Nanobody substitutions against a Bradyrhizobium nuclear transport factor 2 family protein

The target is a nuclear transport factor 2 family protein from an unclassified Bradyrhizobium.

Target sequence: MSSIDLIAIAIDWLDAYRAGDLFIVDCYADDASLQCDCGDKKELRGAHAIAAYWHQRFVETCAGDLIDLQWNGSDVVLHFRASDEILQAVLTFNPDGSLQRSRRALFNNQAAIGTENP

Starting nanobody, numbered sequentially rather than by an antibody scheme: QVQLVESGGGSVQAGGSLRLSCAASGNISKFSVMGWFRQAPGKEREGVAALEVLLEVPYYADSVKGRFTVSLDNAKNTVYLQMNSLKPEDTALYYCAARERGRVRGPFDPEAYNYWGQGTQVTVSA

Modelled complex:
Amino acid sequence: MSSIDLIAIAIDWLDAYRAGDLFIVDCYADDASLQCDCGDKKELRGAHAIAAYWHQRFVETCAGDLIDLQWNGSDVVLHFRASDEILQAVLTFNPDGSLQRSRRALFNNQAAIGTENP
Amino acid sequence: QVQLVESGGGSVQAGGSLRLSCAASGNISKFSVMGWFRQAPGKEREGVAALEVLLEVPYYADSVKGRFTVSLDNAKNTVYLQMNSLKPEDTALYYCAARERGRVRGPFDPEAYNYWGQGTQVTVSA
């Protein structure tokens, strides 16, 4: 790869999440963290904890369709479906393109962008 | 600097069993995946089995499911391939391979693997 395309890496991340592919862990840096605000707020650090998290996540549910993607320097923000819900993921990348931090949460329309209610 | 050394190949009659070993120089926990590929004469190299190293989650090619088992002994830095119910179609040069963390790739994409052994021959007679 002659240059680092964070959007492409983020799309590969989501595709692995949609496929239930544990190799999603491969893009995380060795000292990466993962935060999930999905009921039980958790912060996990290191490769083994992150792998265990994704392994369990794929037993429960996988991602669905991408709704929206925004890029902001070292961050990529994704909104996507999972089951009946919309999730937000914020992926924060190191300069070498490895994933330093991921945060995944239910997307709260009222808190983030107002309400869908007309 | 990282070396993978296969052993355990040989000749066996159809229906027999062999166990391949792949010893790694260094700490296996730096690898995200260790796996086995094979190449028969005149054919493309194909993935056989792979093991996600942290949780030891196995993946198998459809042609070997139920017959082959991949496993890891962390204390010995060694991954194994137990091959049962061998068929003449399993005849090939078997390669151990490993990859470190990086781009998200499938378990059987050979371009994703950074480390390769020299191979061990498995020959299955009809």

All structures and outcomes here are computed rather than measured, and each change in binding reflects how a structure prediction model rates that variant's interface.

Step 1. The binder takes tyrosine in place of Leu54 in CDR2, with valine in place of Arg101 and proline in place of Gly102 in CDR3. Predicted affinity is far lower than for the starting design, which remains the baseline. There, Leu54 rests against target Ala47, His48 and Ala51, Arg101 forms a salt bridge with target Asp30, and Gly102 makes backbone hydrogen bonds with target Asp26 and Cys27. The variant cannot be placed reliably on the target. Valine has no charge and proline no backbone NH, so lost polar contacts are a plausible cause.

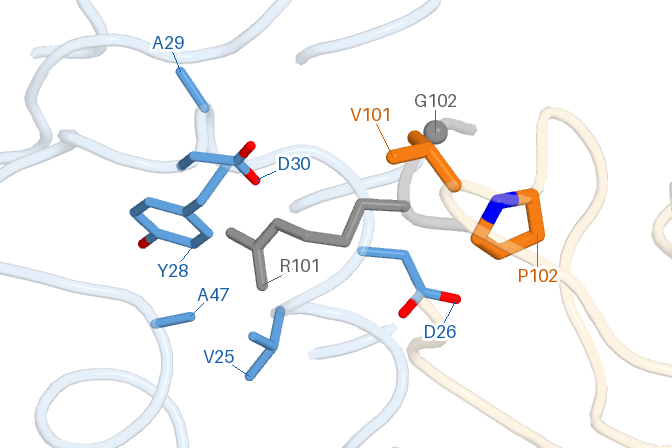
Valine in place of Arg101 and proline in place of Gly102, overlaid on the baseline pose near target Asp26, Tyr28 and Asp30, with old side chains gray, new ones orange and target residues blue. Only one of the repeated predictions is pictured each time, with dashes for its possible hydrogen bonds; the description keeps to bonds found in a majority of the models.

Step 2. Arginine goes in place of Leu54, with proline in place of Arg99 and glutamate in place of Arg103 in CDR3. The variant comes out far behind in the prediction, with no dependable binding mode. Proline cannot keep the salt bridge from Arg99 to target Asp26, and glutamate may be repelled by target Asp12 and Asp26, which Arg103 only grazes. The long, charged arginine may also fit poorly against the target alanines beside Leu54.

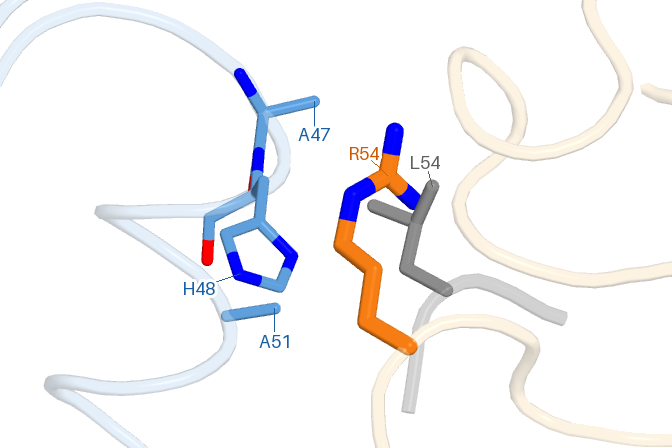
Arginine in place of Leu54, beside target Ala47, His48 and Ala51.

Step 3. The sole substitution is isoleucine in place of Val104 in CDR3. Predicted affinity is higher, and this becomes the baseline. Valine sits against target Phe23, Ile24 and Cys27; isoleucine keeps those contacts and also reaches target Asp12 and Ala16. Its extra carbon probably fills this largely nonpolar space between helices more completely, while preserving valine's branched shape.

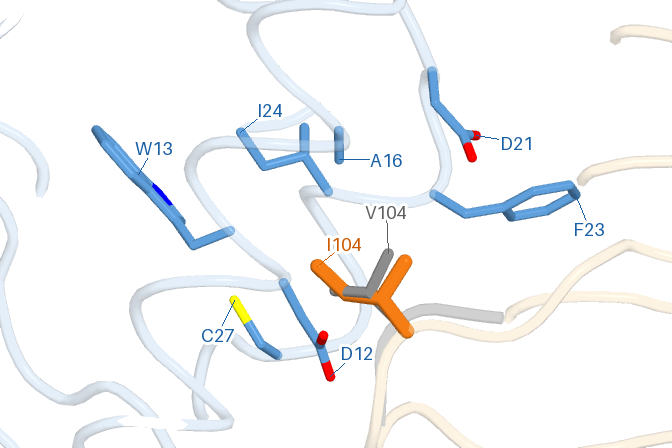
Isoleucine in place of Val104, among target Asp12, Ala16, Phe23, Ile24 and Cys27.

Step 4. CDR3 receives leucine in place of both Arg103 and Pro107. The pair is expected to reduce affinity sharply and is dropped. In the current baseline, Arg103 lies along target Ile9 and forms a salt bridge with target Asp12, while Pro107 meets target Phe23. The variant's own contacts are uncertain. Leucine could supply nonpolar surface at either site, but it offers neither arginine's charge nor proline's backbone restraint, and either loss may matter.

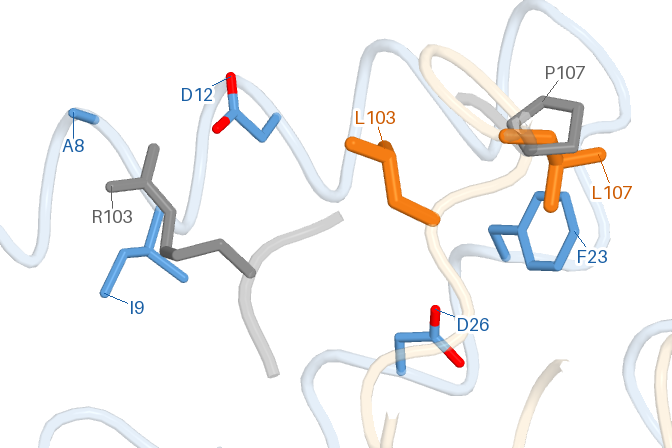
Leucine in place of Arg103 and Pro107, overlaid on the baseline pose near target Ile9, Asp12 and Phe23.

Step 5. Aspartate is tried alone in place of Pro107. It falls far behind the baseline in the prediction, and no convincing complex emerges. Proline lays a nonpolar ring against target Phe23, whereas aspartate would put a charge beside that aromatic group, near target Asp21. Poor chemical matching, a looser CDR3 or both could explain the result.

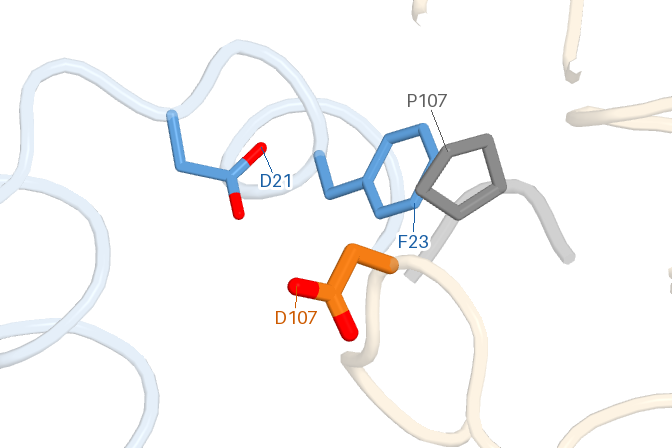
Aspartate in place of Pro107, beside target Asp21 and Phe23.

Step 6. This step combines aspartate in place of Glu52 and glutamine in place of Tyr59, both in CDR2, with tyrosine in place of Arg99. Predicted affinity is much lower, so the baseline stands. Before the change, Glu52 contacts target Leu22 and Phe23, Tyr59 also meets that phenylalanine, and Arg99 pairs with target Asp26. The variant's position is unresolved, but the smaller polar side chains in CDR2 may cover the hydrophobic patch less well.

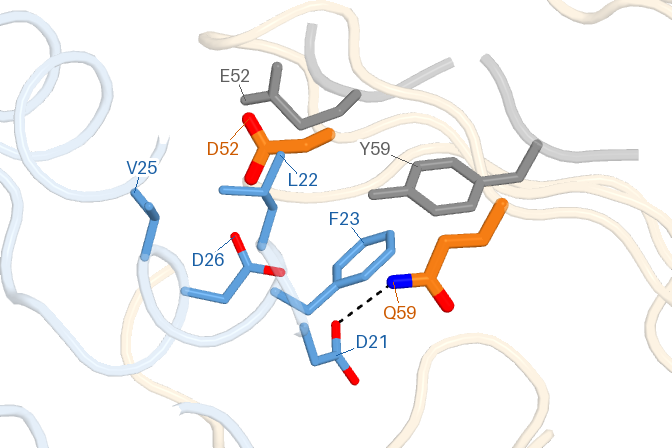
Glutamine in place of Tyr59 and aspartate in place of Glu52, near target Leu22 and Phe23.

Step 7. Leucine in place of Val33 in CDR1 accompanies serine in place of Arg101. Together they are expected to reduce affinity greatly, and neither is kept. Val33 touches target Phe23, while Arg101 lies against target Asp26 and pairs with target Asp30. With no trustworthy structure of the new complex, the likely explanations are that serine gives up the salt bridge or that leucine crowds the phenylalanine.

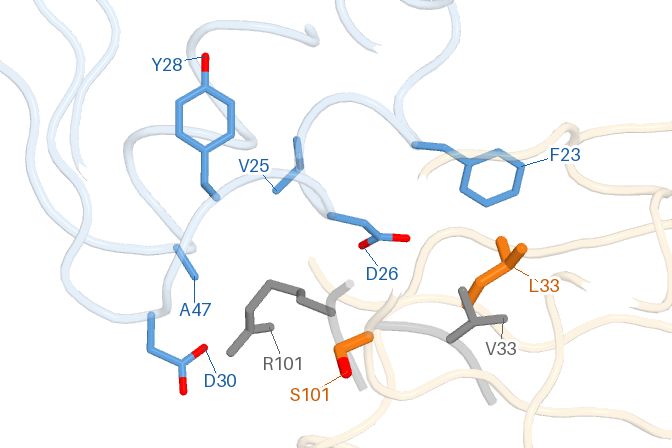
Serine in place of Arg101 and leucine in place of Val33, near target Phe23, Asp26 and Asp30.

Step 8. Phenylalanine goes in place of Glu52, and tyrosine in place of Arg99. This variant comes out ahead in the prediction and becomes the baseline. Phe52 retains the contacts with target Leu22 and Phe23 and adds target Val25 and Ala51. Tyr99 loses the salt bridge and only brushes target Phe23 and Asp26. An aromatic ring plausibly suits the nonpolar patch better than glutamate, though the two substitutions are not tested separately. Since Tyr99 is tolerated here, it is unlikely to explain step 6 by itself.

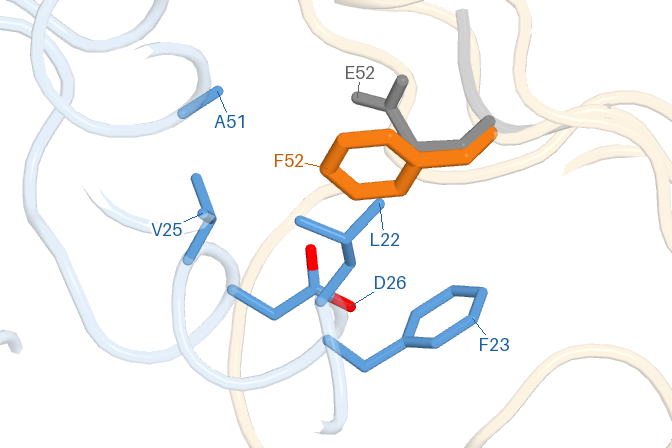
Phenylalanine in place of Glu52, among target Leu22, Phe23, Val25 and Ala51.

Step 9. The binder takes aspartate in place of Leu55 in CDR2 and phenylalanine in place of both Arg101 and Arg103. Predicted affinity is far lower, and the variant, which has no reliable docking, is set aside. Leu55 nestles among target Leu22, His48, Ala51, Ala52 and His55, where burying a carboxylate is probably costly. The phenylalanines also remove the salt bridge from Arg101 to target Asp30 and replace the side chain that touches target Ile9.

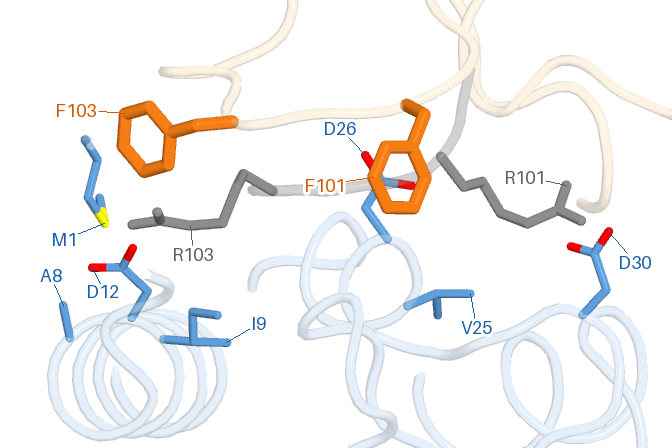
Phenylalanine in place of Arg101 and Arg103, overlaid on the baseline pose near target Ile9, Asp12 and Asp30.

Step 10. Phenylalanine in place of Val57 in CDR2 is paired with tyrosine in place of Arg103. The prediction puts this design far behind the baseline and leaves its placement uncertain. Val57 contacts target Leu22, and Arg103 contacts target Ile9. Rigid rings may be hard to fit at these sites, and tyrosine removes a positive charge near an acidic surface, but the contacts do not single out a cause.

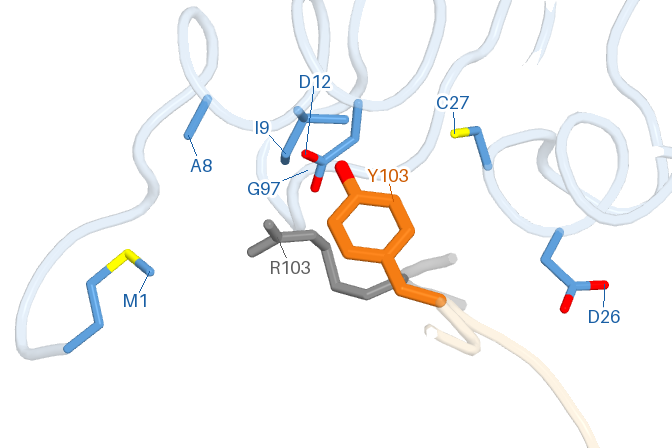
Tyrosine in place of Arg103, overlaid on the baseline pose near target Ile9, Asp12 and Asp26.

Step 11. The substitutions are isoleucine in place of Ser32 in CDR1, with arginine in place of Tyr99 and leucine in place of Pro110 in CDR3. They are expected to enhance affinity, and all three enter the baseline. Ile32 trades serine's hydrogen bond to target Asp26 for packing against target Phe23, Val25 and Asp26, while Arg99 restores the salt bridge to that aspartate. Neither residue at position 110 has a consistent target contact. Nearby, binder Arg101 gains contact with target Val25 and a hydrogen bond to the backbone of target Tyr28, and binder Gly102 gains a hydrogen bond to target Asp26 while losing one to target Cys27. The combination may work by adding nonpolar coverage while giving the aspartate a charged partner, but no single substitution can be credited.

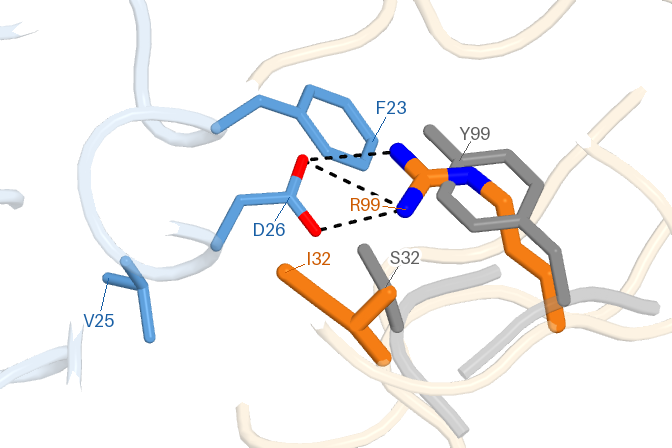
Isoleucine in place of Ser32 and arginine in place of Tyr99, beside target Phe23, Val25 and Asp26.

Step 12. Threonine goes in place of Ile32, tyrosine in place of Leu54 and histidine in place of Ile104. Predicted affinity is much lower than the baseline's, with no well-defined complex. Both isoleucines contact target Phe23 and its neighbours, so more polar replacements may weaken that packing. Leu54 lies against target Ala47 and Ala51, with its backbone hydrogen-bonded to target His48. Tyrosine may be too bulky there, although, as in step 1, its effect is not isolated.

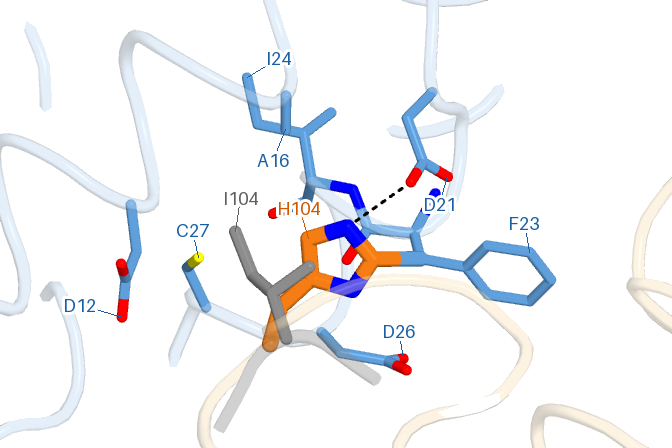
Histidine in place of Ile104, among target Asp12, Phe23, Ile24 and Cys27.

Step 13. This variant carries phenylalanine in place of Tyr59, isoleucine in place of Arg103 and valine in place of Pro107. It comes out far behind in the prediction and is not kept. Tyr59 and Pro107 both touch target Phe23, and Arg103 contacts target Ile9 and pairs with target Asp12. The new contacts cannot be assigned. Phenylalanine preserves the aromatic ring, so the lost charge and lost proline seem the likelier causes.

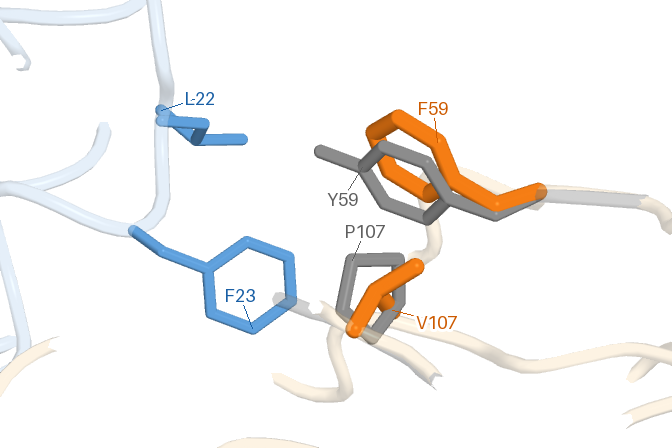
Phenylalanine in place of Tyr59 and valine in place of Pro107, overlaid on the baseline pose near target Leu22 and Phe23.

Step 14. Alanine in place of Val57 comes with threonine in place of Arg99 and methionine in place of Pro107. The set is expected to reduce affinity steeply, leaving the baseline unchanged. The original residues meet target Leu22, Asp26 and Phe23, respectively, whereas the variant finds no clear orientation. Reduced packing, a missing salt bridge and a more flexible loop could each contribute.

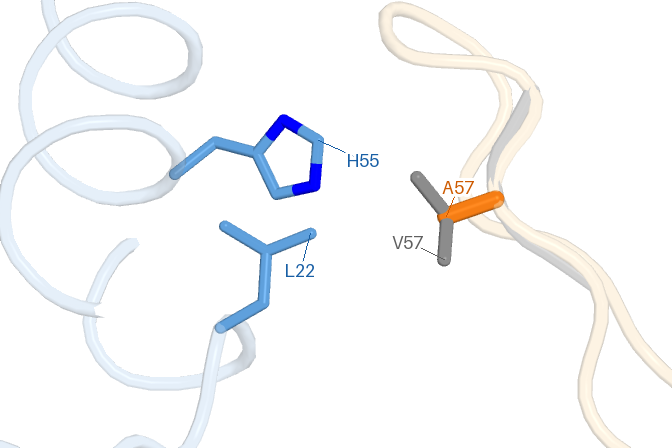
Alanine in place of Val57, overlaid on the baseline pose near target Leu22 and His55.

Step 15. The only change is glycine in place of Arg105 in CDR3. Predicted affinity is far lower, the bound arrangement is uncertain, and the baseline keeps its arginine. Arg105 hydrogen-bonds to target Asp26 through its backbone, which glycine could also do, so that contact does not explain the loss. Glycine may loosen the loop, or the positive charge may help near this acidic surface.

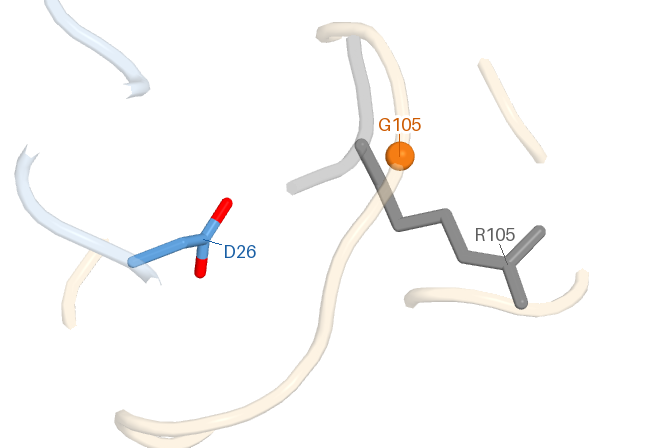
Glycine in place of Arg105, overlaid on the baseline pose beside target Asp26.

The best design overall is the baseline from step 11. It differs from the start by Ile32, Phe52, Ile104 and Leu110, its predicted affinity is far higher, and its interface is modelled with confidence.

Final sequence: QVQLVESGGGSVQAGGSLRLSCAASGNISKFIVMGWFRQAPGKEREGVAALFVLLEVPYYADSVKGRFTVSLDNAKNTVYLQMNSLKPEDTALYYCAARERGRIRGPFDLEAYNYWGQGTQVTVSA

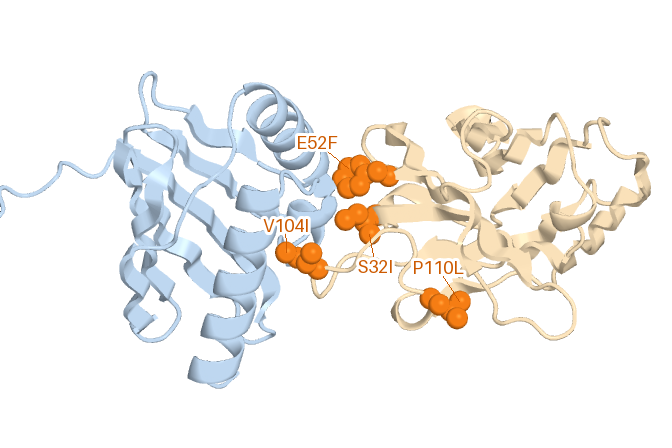
The whole final complex, with the target pale blue, the binder pale orange and the side chains that differ from the start as orange spheres.

The predictions favor a binder that covers the nonpolar patch around target Leu22, Phe23 and Val25. Binder Ile32, Val33, Phe52, Tyr59, Ile104 and Pro107 surround target Phe23, while binder Leu54, Leu55 and Val57 extend the coverage over target Leu22 and the target helix from Ala47 to His55. Isoleucine at 104 is the one gain shown in isolation; an aromatic ring at 52 and a branched nonpolar side chain at 32 belong to favorable combinations.

Beside that patch, the predictions favor positive charge, with binder Arg99, Arg101 and Arg103 facing target Asp26, Asp30 and Asp12, respectively, although the Arg99 salt bridge can be spared when Phe52 is present. They also favor preserving the CDR3 backbone that meets target Asp26 through binder Gly102 and Arg105. The clearest substitutions to avoid are aspartate at 107 and glycine at 105, each strongly disfavored alone. Replacing Arg101 or Arg103, putting other residues at 107, and making the binder's nonpolar contacts more polar also fare poorly, though that evidence comes only from combined substitutions.